# Mutating a nanobody against a DUF7448 domain-containing protein

The target was a DUF7448 domain-containing protein from metagenomes.

Target sequence: MDDIRIEVLKGKIITEILGKVGGSMMIFKTENYKIYRLYHYQDRCEHVYILDIVGNLDDLLDSPILLVEEVISKDKPEDPTIPEPEFPDDSQTWTFYKFSTIKGSVTVRWFGSSNGYYGEQVDFCELFSC

Starting nanobody, numbered sequentially along the chain: QVQLVESGGSLVQPGGSLRLSCAASGRTFSNYYYGWFRQAPGKEREFVAAINWSDGSTNYADSAKGRFTLSRDNTKNTVYLQMNSLKPDDTAVYYCAAAGLDDFTDHRDLYDYWGQGTQVTVSS

The two are predicted to dock like this:
């Protein structure tokens, strides 16, 4: 029943990350063999995907995660480095995750869009509980 | 809960053909990938092929491309692996697996449900 929050990654040592720009999920594998997933539970006509990744994902590996931040906005953030989304629509959600280790920081920027009737959120779970 | 039962494994000569079946029972998942993996003696379980149940799209390991074909039968909840031009290196226990993921289908640790396996032996 309990929701798992992405902040559970804080203090964890990640050994492998799977995910790419344009993809629909990101997988985090920890040194204690737990697997976590960022994804969107699809309803119908919405589009939710990884818009870009700022930084080097390898900087998150094999060192404890020191920082996990989530910022959600219904309005496009004022940042000229954000690429134009592929599927703009009447309703939009930007969901940005920032992760840091002593080796560097990575921001994974998700974009979601719909006609306003569907969820545009990014979901997080531990496999295989989702 | 999904249960998977493989069948069709046998002894065949090199160059021969064989069709494996994976019957799925229990909860039906139209948004799932069904994969075939194999494990030869002394080796780790490796990806062979996967099929998206809903749209029939497939992904094949390099060792399988051009020789193996996945298909599905919605009325029987069954996935088929047609194996042609079999080689001794194809000798392995073949496992069917299922996952509710829509990417990274060649990563065995992402599959939740597994069958018990069916032995394929390619020998003269």

Every structure and binding outcome described here was predicted by computer rather than measured.

## Asparagine in place of Leu110

Leu110, in the binder's CDR3 loop, rested against the target's strand residues Ile27 and Ile35. With asparagine there, predicted affinity decreased sharply relative to the starting design. No reliable binding pose emerged, probably because a polar amide could not reproduce leucine's fit against two hydrophobic side chains.

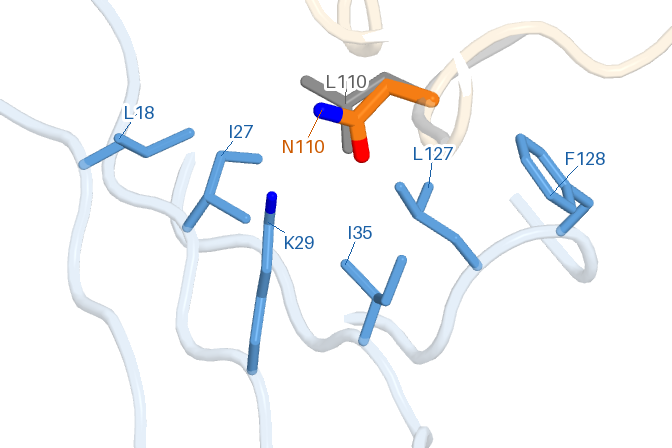
Asparagine (orange) in place of Leu110 (gray), overlaid on the earlier pose, with target residues including Ile27 and Ile35 in blue. Only one of the repeated predictions is pictured each time, with dashes for its possible hydrogen bonds; the discussion ignores those that don't recur across predictions.

## Isoleucine in place of Leu110

The same leucine, facing target Ile27 and Ile35, was changed to its isomer isoleucine. The predicted effect was strongly negative, and the binder could not be placed with confidence. Isoleucine is similarly hydrophobic but branches closer to the backbone, which suggested that shape mattered here too.

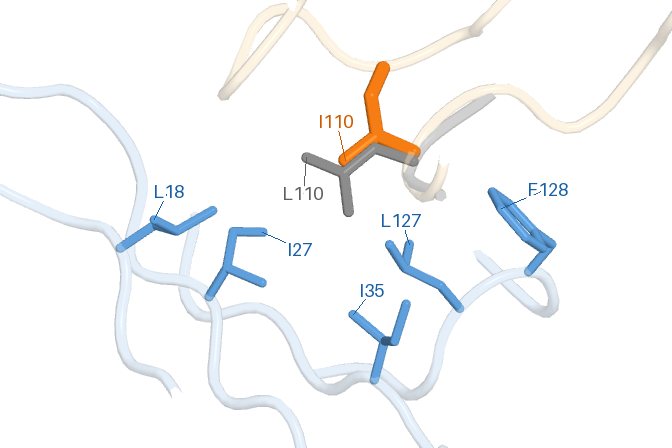
Isoleucine in place of Leu110, overlaid on the earlier pose near target Ile27 and Ile35.

## Histidine in place of Phe104

Histidine replaced CDR3's Phe104, whose ring lay across target Leu18, Gly19 and Met25. This variant greatly underperformed the starting design in silico and yielded no dependable pose. A smaller, more polar ring probably covered this nonpolar patch poorly.

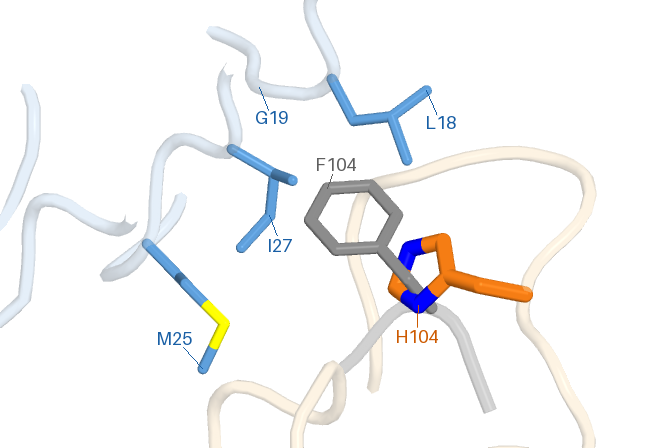
Histidine in place of Phe104, with target Leu18, Gly19, Met25 and Ile27.

## Histidine in place of Leu110

Histidine was also tried at binder Leu110, the partner of target Ile27 and Ile35. A large decrease in predicted affinity followed, and the binding geometry was left uncertain. A flat, polar ring offers neither leucine's shape nor its hydrophobicity, which may explain the loss.

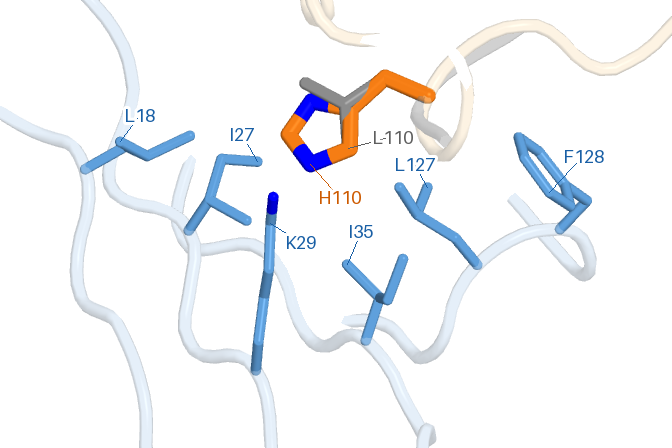
Histidine in place of Leu110, overlaid on the earlier pose near target Ile27, Lys29 and Ile35.

## Isoleucine in place of Leu101

Leu101 in CDR3, which only grazed target Met25, became isoleucine. Predicted affinity increased, and this variant became the current lead. Ile101 settled against Met25, so moving the branch point apparently brought more hydrocarbon surface onto the flexible methionine. The mutation was carried into all later variants.

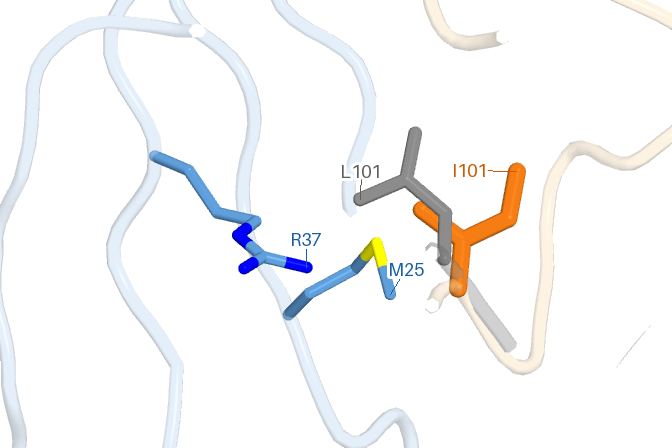
Isoleucine in place of Leu101, with target Met25 and Arg37.

## Glutamate in place of Asp103

Asp103 in CDR3 formed a salt bridge with Lys20 in a target loop. Lengthening it to glutamate left predicted affinity about the same. Glu103 gave up the bridge, but touched target Gly23 and Met25 and hydrogen-bonded to the backbone of Ser24 and Met25. The gains plausibly offset the loss, and the current lead kept aspartate.

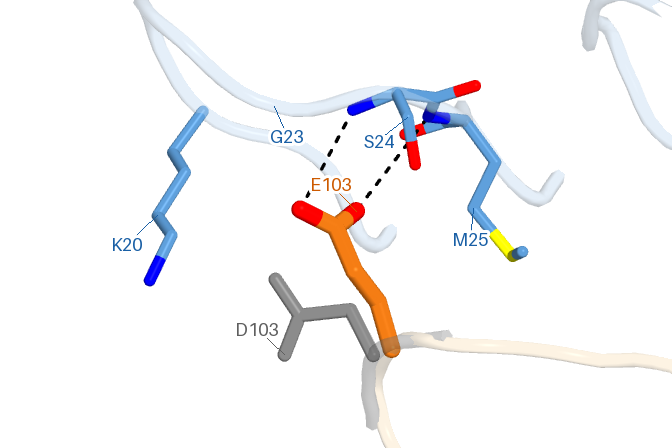
Glutamate in place of Asp103, with target Lys20, Gly23, Ser24 and Met25.

## Leucine in place of Tyr111

Leucine replaced Tyr111, a CDR3 residue in only marginal contact with target Phe128. The variant underperformed the current lead in silico by a wide margin. The binder adopted a different pose, with Leu111 just brushing target Tyr41. Tyrosine may have supported the loop's conformation despite making little contact itself.

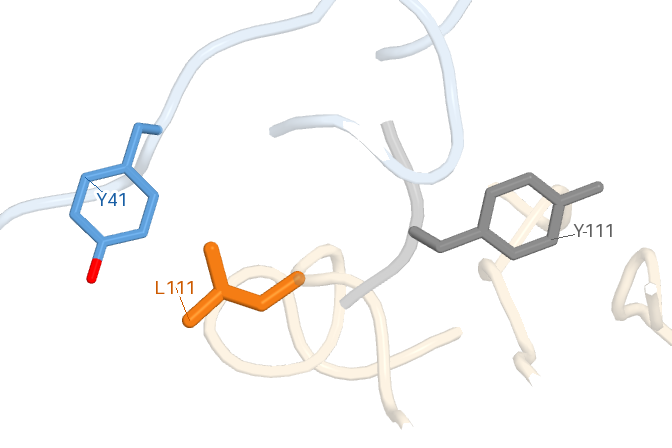
Leucine in place of Tyr111 near target Tyr41, with the earlier binder overlaid on the new pose.

## Serine in place of Asp102

Asp102 in CDR3 hydrogen-bonded to Ser24 in a target loop. Mutating it to serine had a negative predicted effect. Ser102 scarcely reached target Met25, while binder Asp103 turned to Ser24 and Met25 and lost its bridge to Lys20. Binder Phe104 gained contact with target Ile27, but binder Gly100 lost its backbone hydrogen bond to target Arg37. The rearrangement seemed to cost more than it returned.

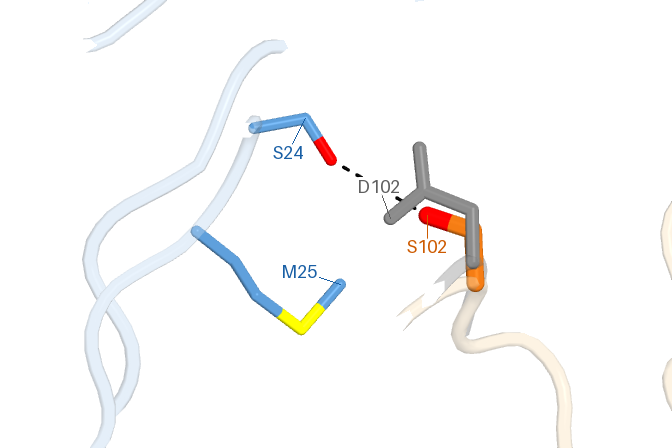
Serine in place of Asp102, with target Ser24 and Met25.

## Phenylalanine in place of His107

His107 in CDR3, which leaned on target Leu18, became phenylalanine. Predicted affinity decreased steeply, and no trustworthy complex was obtained. Although phenylalanine generally suits a leucine neighbour, this site may have needed histidine's smaller size or polar nitrogens.

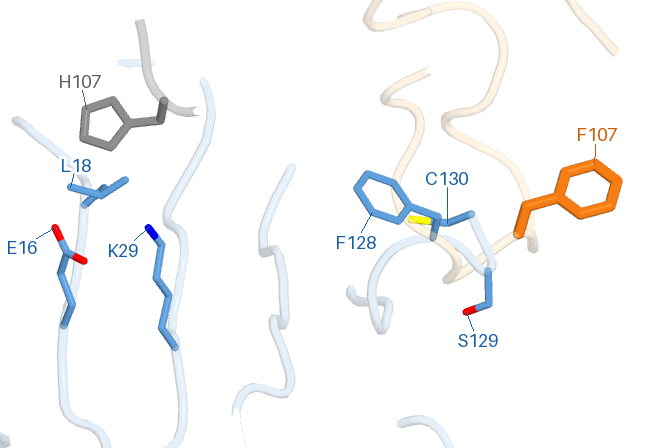
Phenylalanine in place of His107, overlaid on the earlier pose near target Glu16, Leu18, Lys29 and Phe128.

## Leucine in place of Phe104

Leucine replaced the binder ring that covered target Leu18, Gly19 and Met25. The predicted effect was large and negative, with no well-defined pose. Together with the histidine variant, this suggested that the patch needed a broad, nonpolar face. Glycine leaves the backbone exposed, and a phenyl ring can lie flat against it.

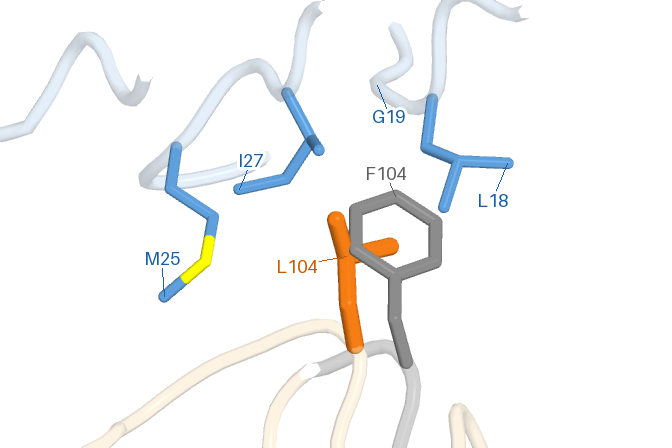
Leucine in place of Phe104, with target Leu18, Gly19, Met25 and Ile27.

## Leucine in place of Tyr32

Tyr32, in the binder's CDR1, had no consistent contact with the target. The variant carrying leucine there underperformed the current lead in silico. Leu32 made no lasting contact either, so the contacts did not explain the result.

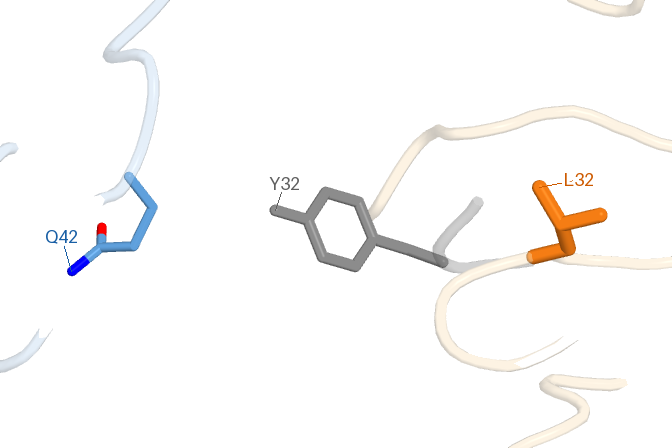
Leucine in place of Tyr32, with target Gln42.

## Glutamate in place of Asp109

Asp109 in CDR3 formed a salt bridge with target Lys29 and sat against Ile35. With glutamate there, predicted affinity decreased greatly. Glu109 kept the bridge and lay along Lys29, but left Ile35 and approached the target's negatively charged Glu16. The extra methylene probably carried the carboxylate far enough to meet repulsion.

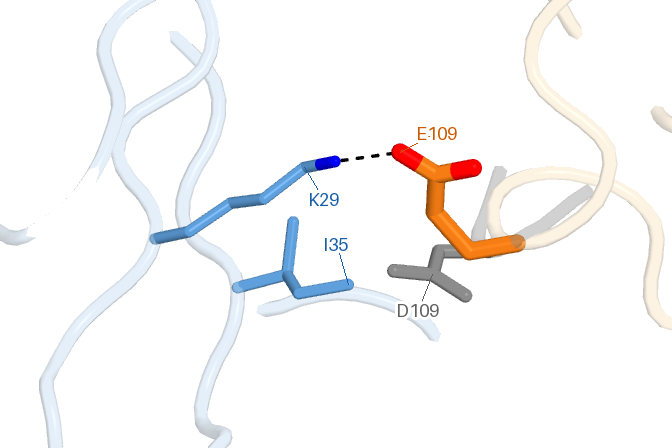
Glutamate in place of Asp109, with target Lys29 and Ile35.

## Histidine in place of Tyr111

Binder Tyr111, which skimmed target Phe128, was changed to histidine. The predicted effect was negative, though less so than with leucine. The pose again changed, with His111 resting on target Tyr41. A smaller aromatic ring may have preserved only part of tyrosine's support for the loop.

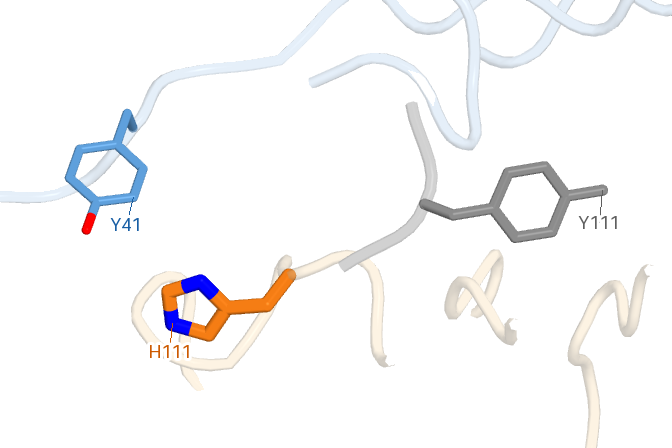
Histidine in place of Tyr111 near target Tyr41, with the earlier binder overlaid on the new pose.

## Tryptophan in place of Gly100

Gly100 in CDR3 hydrogen-bonded through its backbone to target Arg37. The tryptophan variant roughly matched the current lead in silico and was not adopted. Trp100 kept that bond and reached target Tyr39 and Tyr41. Elsewhere, binder Asp102 gained a hydrogen bond to the backbone of target Ser24, while binder Phe104 lost contact with target Met25. These changes may have cancelled out.

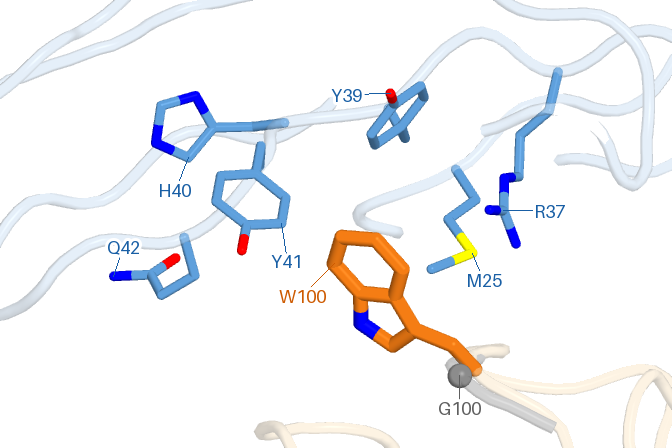
Tryptophan in place of Gly100, with target residues including Met25, Arg37, Tyr39 and Tyr41.

## Glycine in place of Asp103

Glycine replaced binder Asp103, the salt-bridge partner of target Lys20. The result was a steep decrease in predicted affinity, without a credible pose. Unlike glutamate, glycine had no side chain to make substitute contacts, and it may also have loosened the loop.

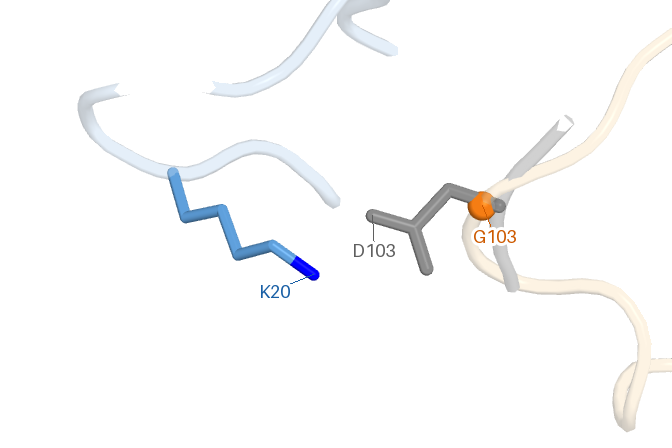
Glycine in place of Asp103, overlaid on the earlier pose near target Lys20.

## Phenylalanine in place of Asp112

Asp112 in CDR3 lay against Phe128 in a target loop. With phenylalanine there, the binder heavily underperformed the current lead in silico, and its position on the target was unresolved. Two phenyl rings can pair well, but this position apparently preferred a less bulky or acidic side chain.

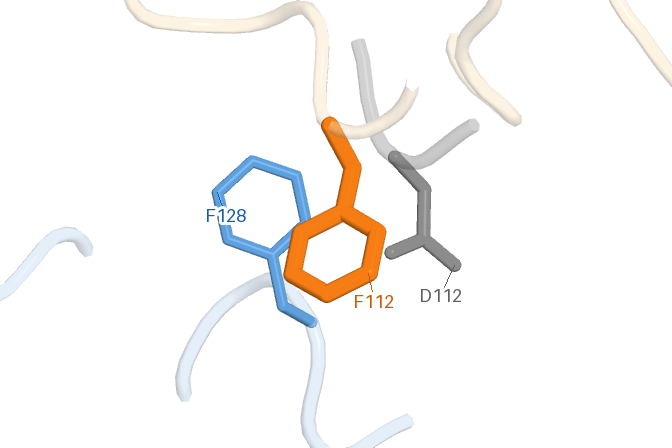
Phenylalanine in place of Asp112, with target Phe128.

## Serine in place of Gly100

Serine replaced binder Gly100, whose backbone bonded to target Arg37. The predicted effect was essentially neutral, and the current lead kept glycine. Ser100 preserved the hydrogen bond, as tryptophan had. The position probably tolerated both because this interaction did not depend on a side chain.

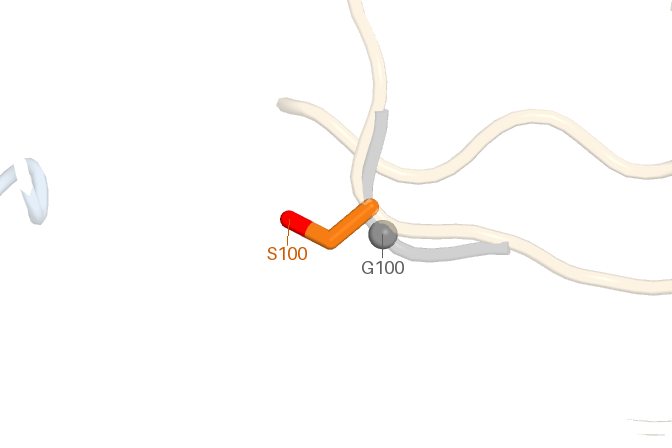
Serine in place of Gly100, with no target residue near enough to be drawn.

## Glutamate in place of Asp112

Binder Asp112, resting on target Phe128, was lengthened to glutamate. This variant outperformed the current lead in silico and replaced it. Glu112 touched the same residue, so the contacts alone did not explain the gain. Its extra methylene may have fitted the ring better while preserving the charge.

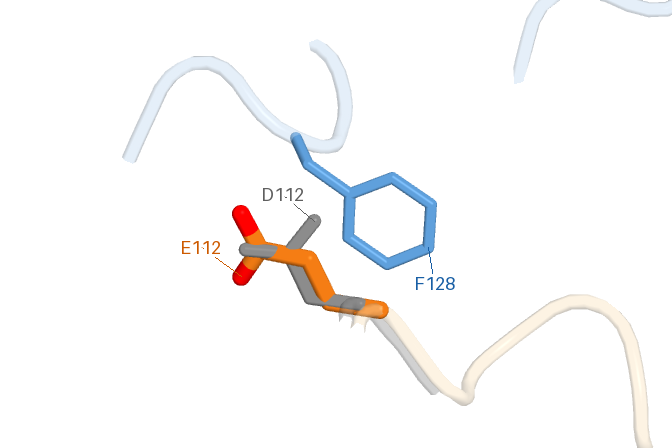
Glutamate in place of Asp112, with target Phe128.

## The resulting design

The best design overall carried isoleucine in place of Leu101 and glutamate in place of Asp112. It far outperformed the starting nanobody in silico, although its interface was predicted with only moderate confidence.

Final sequence: QVQLVESGGSLVQPGGSLRLSCAASGRTFSNYYYGWFRQAPGKEREFVAAINWSDGSTNYADSAKGRFTLSRDNTKNTVYLQMNSLKPDDTAVYYCAAAGIDDFTDHRDLYEYWGQGTQVTVSS

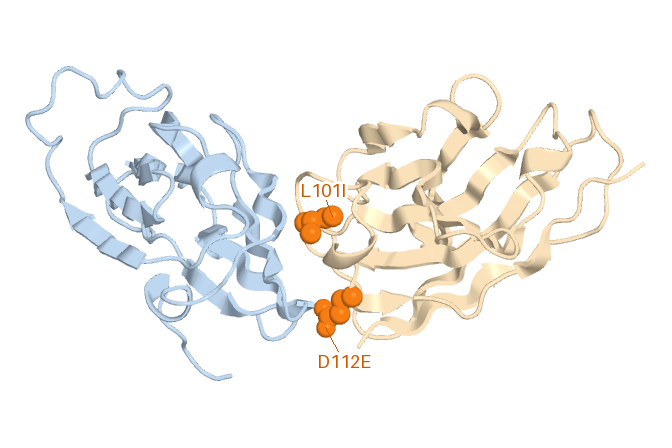
The whole final complex, with the target in pale blue, the binder in pale orange and the mutated side chains Ile101 and Glu112 as orange spheres.

## What this target wants from a binder

The predictions favored an interface carried by CDR3, with closely fitting side chains on the target's hydrophobic surface. Binder Ile101 met target Met25, the broad ring of Phe104 covered Leu18, Gly19 and Met25, the compact ring of His107 touched Leu18, and Leu110 rested on Ile27.

Around that core, they favored acidic residues of suitable length. Binder Asp102 hydrogen-bonded to target Ser24, Asp109 paired with Lys29, and the longer Glu112 lay against Phe128. Binder position 103 accepted either aspartate, bridging to target Lys20, or glutamate, bonding to nearby target backbone. Position 100 held target Arg37 through its backbone and tolerated both small and large residues.

The predictions argued against reshaping binder residues 104, 107 and 110, even conservatively, removing the acids at 102, 103 and 112, or extending Asp109 toward target Glu16. They also favored keeping the binder's Tyr32 and Tyr111, whose replacement decreased predicted affinity although they made little or no direct contact.